# Nanobody mutations against an archaeal S24/S26 peptidase domain

The target is an archaeal protein containing a peptidase S24/S26A/S26B/S26C domain, and the sequence used may cover only that domain. Its site is formed mostly by loops, with a few strand residues.

Target: MDDHVHVRIRGHSMWPTYTDGQTVTFRLTKDASALTAGSVVLAQHPLKADVKVVKRIRHVEDDGRFFLEGDHPDPLGSEDSHNFGSVKPAAILAVADEDEA

Starting nanobody (VHH): QVQLVETGGGLVQPGGSLRLSCTASGFTISNSVMNWVRQAPGKGLEWLSGILVSNGSTSYADSVKGRFTISRDNAKNTLYLQMNSLQPDDTAVYFCARTRYGRRGRGRPTFPYWGQGTQVTVSS

Predicted structure:
Amino acid sequence: MDDHVHVRIRGHSMWPTYTDGQTVTFRLTKDASALTAGSVVLAQHPLKADVKVVKRIRHVEDDGRFFLEGDHPDPLGSEDSHNFGSVKPAAILAVADEDEA
Amino acid sequence: QVQLVETGGGLVQPGGSLRLSCTASGFTISNSVMNWVRQAPGKGLEWLSGILVSNGSTSYADSVKGRFTISRDNAKNTLYLQMNSLQPDDTAVYFCARTRYGRRGRGRPTFPYWGQGTQVTVSS
Repeated sequence: MDDHVHVRIRGHSMWPTYTDGQTVTFRLTKDASALTAGSVVLAQHPLKADVKVVKRIRHVEDDGRFFLEGDHPDPLGSEDSHNFGSVKPAAILAVADEDEA
Repeated sequence: QVQLVETGGGLVQPGGSLRLSCTASGFTISNSVMNWVRQAPGKGLEWLSGILVSNGSTSYADSVKGRFTISRDNAKNTLYLQMNSLQPDDTAVYFCARTRYGRRGRGRPTFPYWGQGTQVTVSS
């Protein structure tokens, strides 16, 4: 059995990569500490216990935390690590599959 | 070779309208994410709008939402920006750009511009 979750995208912070209302399959992560810049992740919002976010890892901090950023070309259209800071690997719940067609 | 050519700019009164065109060559816009950006005098680039051409999904900056409409004509390989209710702050050089994805989807998409741009001046 695959450990996958179907995430319904809400909002525009990942446009054009994902659009509002799109369902995207993520793999539940077993080892988030190995992730690198470029991966799209489902993460627990560090300040809002009932909120999960879908963002891209822009870079990995020296202490292993991930700086998350939306894909949307308008910087005002995304609440991400510019607002809530980098997140610990434990906050990463799942990783999008990035295989090319 | 990839080329984008913007046309349709000009001088217009406040409250007026213009339609910009961007004709692409060297690639087919139907499989692309296309964008409009602008640069006002002495300022950096401002993203305005984009369209995922294959399915028509659009996005707009708050500063232009409701006034500008992005569209395309796939047969002419041309992107459009209908600009209504223009104000002096809309004065800028307007560029169209194709979104560039990172290798295998791992990088954040970028949207470099490739045209010479078209000047829009809103003044009485």

Numbering runs sequentially along each chain and follows no antibody scheme. All structures and binding effects here are computed predictions, with no experimental measurement behind them.

At the outset, binder V33, S57 and S59 gather around target W15, while binder W47, P109 and F111 cover the target loop from D71 to D74. The binder's CDR3 also sends R106 toward target T36, S39 and E98, and R108 toward target E69. Each mutant is built on the template, meaning the best design so far, and compared with it.

## Y101H

Binder Y101, in CDR3, only grazes target P16 and T17. With histidine there, predicted binding is about the same, and the template stays. H101 is equally peripheral, which probably explains the tolerance, although binder R106 and R108 shed some contacts.

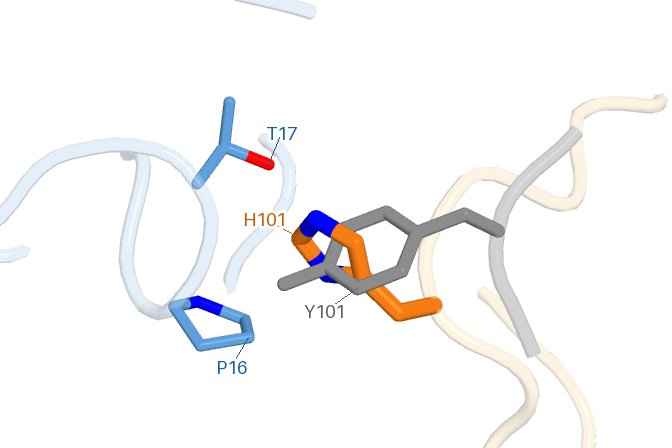
Y101H beside target P16 and T17, with the old side chain gray, the new one orange and target residues blue. Here and below, any dashes link polar atoms that lie close in one sampled model; a bond that most other predictions lack is treated as absent in the text.

## Y101V/R108K

The lightly engaged Y101 changes together with binder R108, which forms a salt bridge with target E69, rests against E69 and D71, and hydrogen-bonds to the G70 and H72 backbone. The mutant is level by the score and is not kept. V101 has no stable partner, and K108 retains only the salt bridge, suggesting that charge is the main requirement at 108.

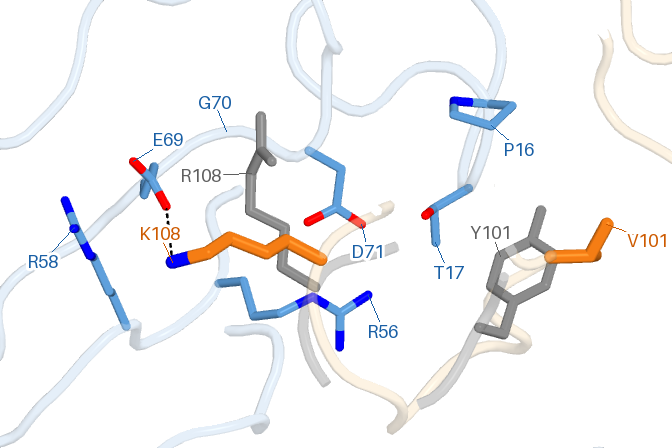
Y101V/R108K with target P16, T17, E69, G70 and D71.

## V33M

In CDR1, binder V33 sits against target W15 and P16. The methionine mutant is predicted to bind more weakly. It yields no reliable pose, so its contacts are unknown, but a longer side chain may overfill the space that valine occupies.

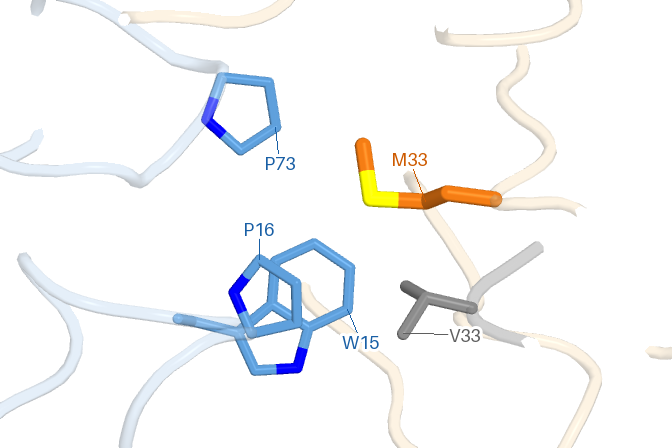
V33M near target W15, P16 and P73.

## V33W/S57V

Tryptophan replaces V33 against target W15 and P16, and valine replaces binder S57, a CDR2 residue hydrogen-bonded to W15. By the score, this pair is far inferior. No dependable pose emerges. Crowding by the large indole is plausible, though the loss of the serine hydroxyl could also contribute.

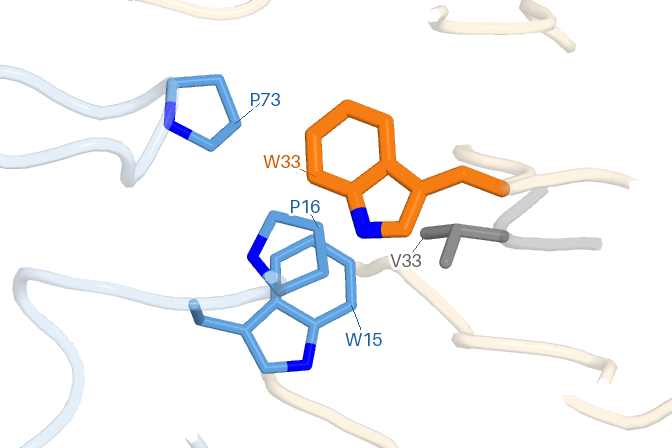
V33W with target W15, P16 and P73.

## S59F

Binder S59, in CDR2, lies against target W15 and hydrogen-bonds to H72. Weaker binding is predicted with phenylalanine, and the complex cannot be placed with confidence. The ring has no hydroxyl to offer H72 and may be too large for this spot.

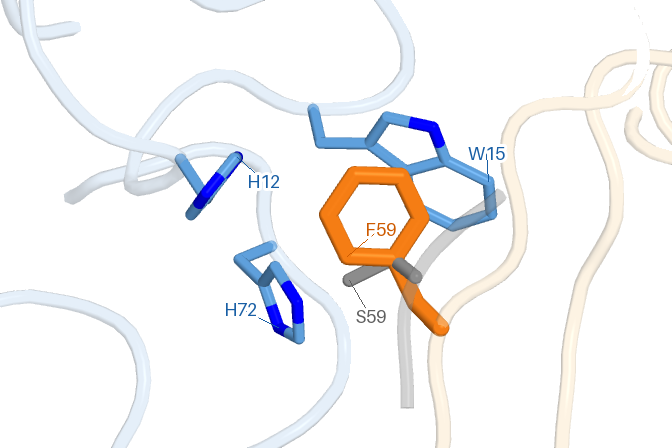
S59F among target H12, W15 and H72.

## G50L

G50 in the binder's CDR2 makes only glancing contact with target W15. Leucine leaves the design far inferior by the score, with no trustworthy pose. A glycine that touches little can still matter, and here it probably leaves room for the target's indole or for neighbouring binder side chains.

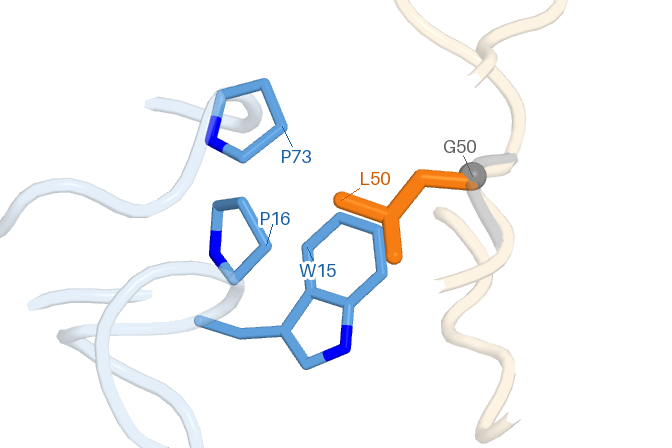
G50L laid onto the template's pose, with target W15, P16 and P73.

## L52V/S57V

Two CDR2 residues become valine: L52, which brushes target W15 and P16, and S57, which hydrogen-bonds to W15. Predicted binding is essentially unchanged, so the template stands. V52 and binder W47 now press against W15, while V57 meets target T19. This added packing may offset the lost hydrogen bond. The tolerance of S57V here also points toward V33W as the likelier problem in the earlier pair.

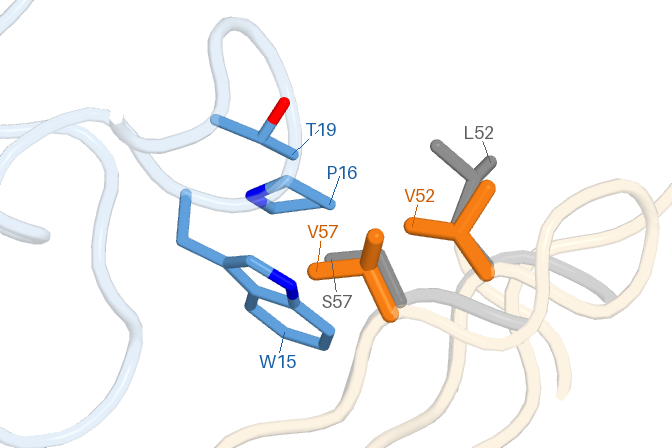
L52V/S57V beside target W15, P16 and T19.

## G105R/R108K

Binder G105, in CDR3, hydrogen-bonds through its backbone to target R56, while R108 pairs with target E69 and contacts the stretch from G70 to H72. This mutant is predicted to bind far more tightly and becomes the template, carrying both mutations forward.

R105 preserves the backbone bond and reaches target D99. K108 keeps the salt bridge and the packing against E69 and D71. Binder Y101 also settles onto target T17, hydrogen-bonding to its side chain and backbone. An extra positive charge plausibly suits the target's acidic tail. R108K brought no gain alongside Y101V, which hints at a larger role for G105R, but neither mutation is tested alone.

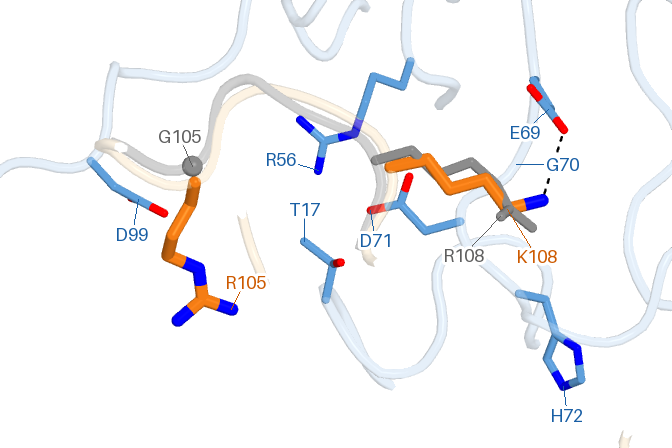
G105R/R108K with target T17, R56, E69, D71 and D99.

## R106Q

In the new template, binder R106 hydrogen-bonds to target T36, S39 and the A37 backbone, and lies over G38. Glutamine is inferior by the score. Q106 merely rests against A37, the pose shifts, and binder Y101 loses its hydrogen bonds to target T17. The shorter, neutral amide apparently cannot span the polar groups that arginine reaches.

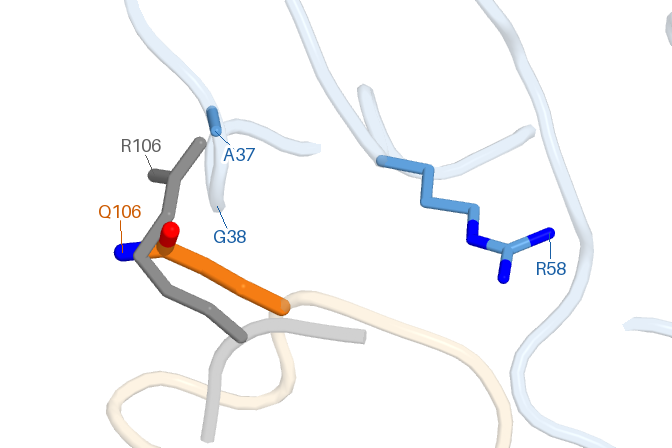
R106Q near target A37, G38 and R58, with the old binder laid onto the new pose.

## N35R/F111G

Binder N35, in CDR1, is at the fringe of target W15, and F111, in CDR3, lies against target P73. Much weaker binding is predicted for the double mutant, which has no reliable pose. Introducing a long charged side chain near W15 and removing the ring from P73 could each be costly, and their effects cannot be separated.

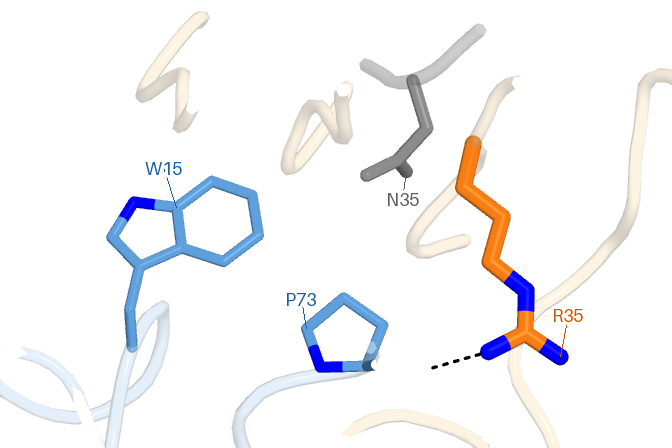
N35R with target W15 and P73.

## T58L/G107Q

T58 in the binder's CDR2 skims target W15, and G107 in CDR3 uses its backbone to hydrogen-bond to target R56. The score marks this mutant as inferior. L58 remains marginal, Q107 only brushes R56, and binder Y101 loses its hold on target T17. Glycine may permit a loop shape that glutamine disfavors, although T58L could share the responsibility.

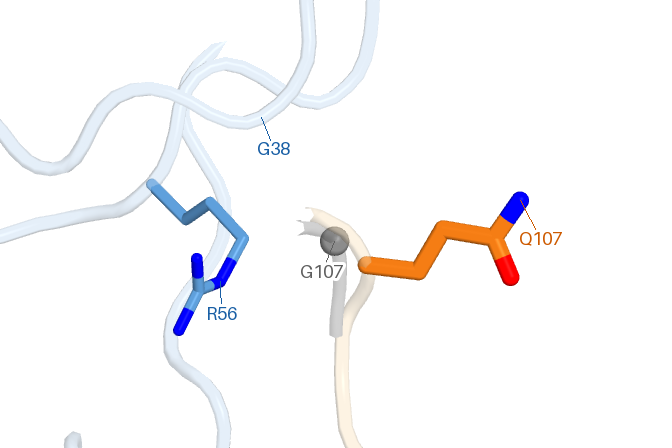
G107Q beside target G38 and R56.

## V33P

Proline takes the place of binder V33, the CDR1 contact with target W15 and P16. The mutant is predicted to bind far more weakly, and its placement is uncertain. Proline is close to valine in size but lacks a backbone NH and restricts the chain. Together with the larger replacements, this suggests that both fit and backbone geometry matter here.

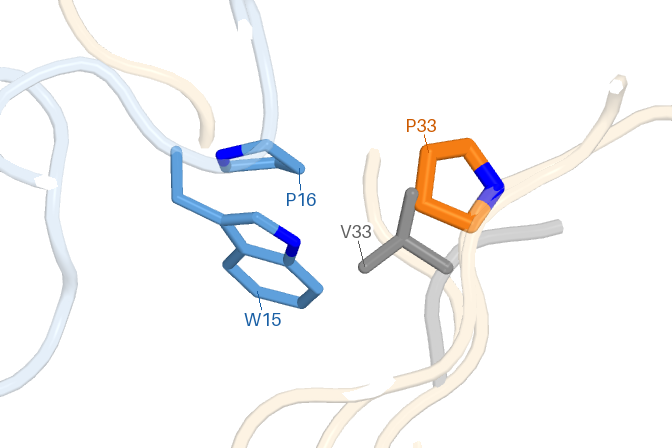
V33P next to target W15 and P16.

## S57T

Binder S57, hydrogen-bonded to target W15, gains a methyl group as threonine. The result is inferior by the score. T57 only grazes target W15 and T19, and binder Y101 loses its T17 contacts, even as binder L52 gains packing. Since valine was tolerated alongside L52V, branching alone is an unlikely explanation. The lost hydrogen bond may simply be less well compensated here.

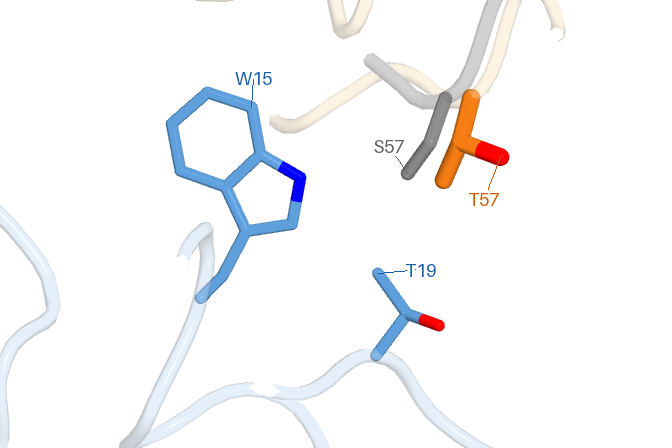
S57T with target W15 and T19.

## R104G

Binder R104, in CDR3, hovers at the edge of target E98 and D99. Predicted binding weakens with glycine. G104 still grazes E98, and the contacts change too little to explain the result. Longer-range attraction to the acidic tail may be lost, or the loop may become too flexible.

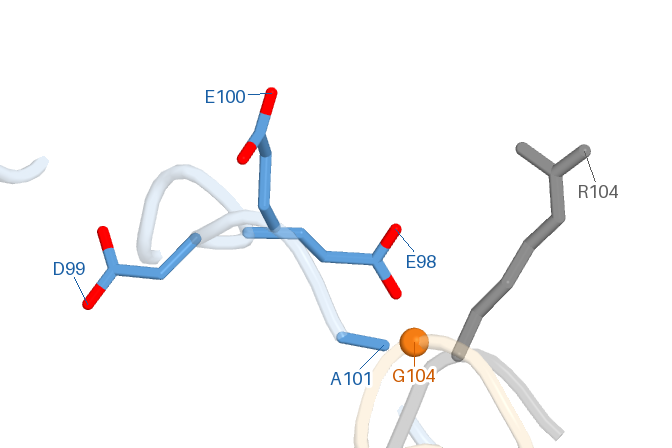
R104G alongside target E98, D99, E100 and A101.

## S59M/P109Y

Binder S59 touches target W15 and hydrogen-bonds to H72, while P109, in CDR3, rests on target D71. Changing both gives a far inferior design by the score. In a shifted pose, M59 lies against target H12 and W15, and Y109 hydrogen-bonds to the target's P73 backbone. Bonds from binder Y101 to target T17 and from binder R105 to target R56 disappear. Either larger side chain could be displacing the binder.

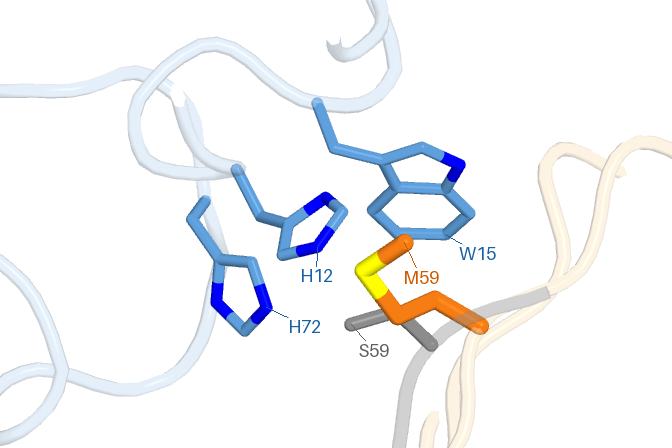
S59M among target H12, W15 and H72.

## I51L/S57D

In the binder's CDR2, I51 has slight contact with target W15, and S57 hydrogen-bonds to it. The pair leaves predicted binding about where it was and is not adopted. L51 stays peripheral and D57 maintains the hydrogen bond, consistent with one small acceptor standing in for another.

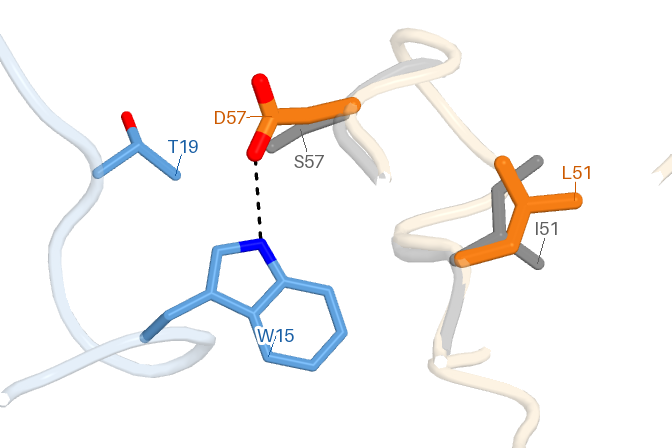
I51L/S57D near target W15 and T19.

## G102P

Binder G102, in CDR3, has no lasting contact with the target. With proline, the design is predicted to bind more tightly, and G102P joins the template. P102 has no steady partner either, but binder R104 now lies against target E100. The benefit is probably indirect, with proline restricting the loop to shapes that present its arginines to the acidic tail.

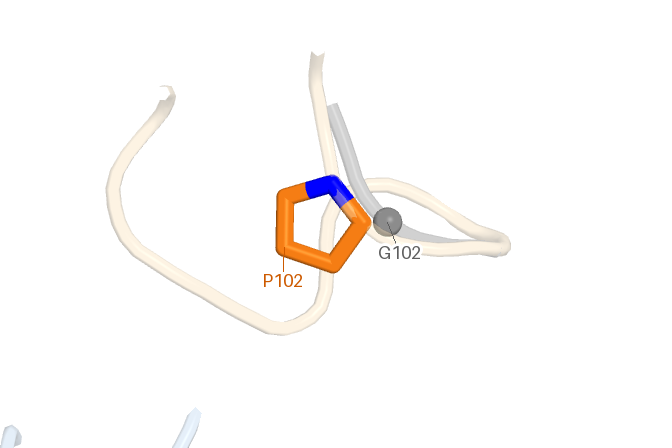
G102P, with no target residue close enough to be drawn.

## T99I/F111Y

Both mutations fall in the binder's CDR3, where T99 has no stable target contact and F111 sits against target P73. The mutant is far inferior by the score. The pose moves, I99 takes over the contact with P73, and Y111 has no steady partner. Binder Y101 also loses its grip on target T17, so the new packing seems a poor exchange.

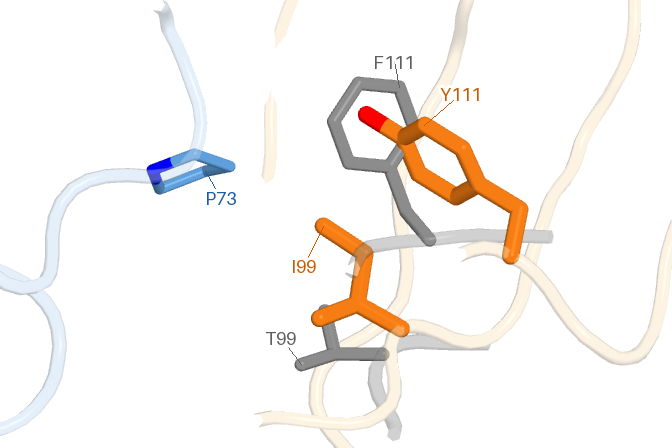
T99I/F111Y at target P73, with the old binder laid onto the new pose.

## F111Y

This time binder F111, the ring against target P73, changes alone. Again the mutant is predicted to bind far more weakly. Y111 hydrogen-bonds to the P73 backbone, but the pose shifts, binder Y101 loses its bonds to target T17, and binder R105 comes close to the like-charged target R56. The added hydroxyl is enough for a large loss without T99I, probably because it does not fit the original nonpolar contact.

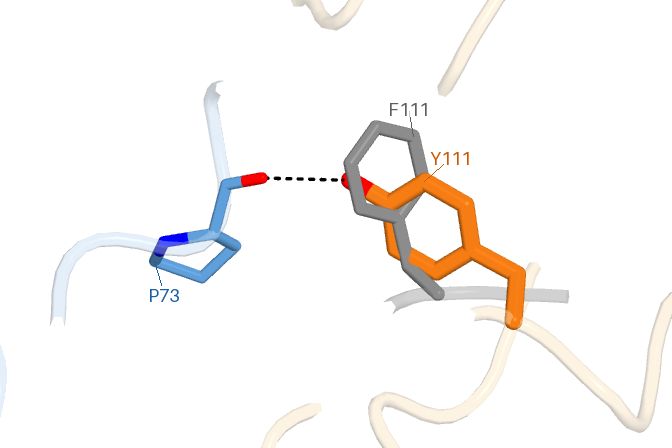
F111Y at target P73, with the old binder laid onto the new pose.

## G102P/G105R/R108K and what the target wants

The best design carries G102P/G105R/R108K. It is far superior to the starting nanobody by the score, and its interface is predicted with moderate confidence.

Final nanobody: QVQLVETGGGLVQPGGSLRLSCTASGFTISNSVMNWVRQAPGKGLEWLSGILVSNGSTSYADSVKGRFTISRDNAKNTLYLQMNSLQPDDTAVYFCARTRYPRRRRGKPTFPYWGQGTQVTVSS

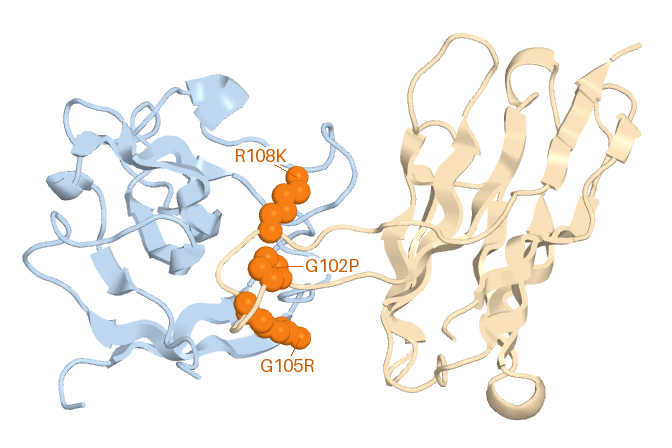
The final complex, with the target pale blue, the binder pale orange and the side chains of G102P/G105R/R108K as orange spheres.

Around target W15 and P16, the predictions favor compact binder residues: valine at 33, glycine at 50 and serine at 59. Position 57 suits a small hydrogen-bond acceptor, either serine or, alongside I51L, aspartate, though valine is tolerated with L52V. Target P73 is covered by the binder's framework W47, which was never varied, and by F111, where phenylalanine is strongly preferred to tyrosine.

Toward the acidic parts of the target, the predictions favor a positively charged CDR3. Binder R104 and R105 lie near the tail, R106 links target T36, S39 and E98, and a basic residue at 108 pairs with target E69. Proline at 102 appears to support this arrangement. Hydrogen bonds from binder Y101 to target T17 accompany the largest gain and vanish in several inferior mutants, though they may mark a favorable pose more than cause it.

The predictions argue against added bulk at binder positions 33, 50 and 59, proline at 33, threonine at 57, a hydroxyl on the ring at 111, and removal of the arginines at 104 or 106. Binder N35, G107 and P109 are also worth preserving, although the evidence for them comes only from paired mutations.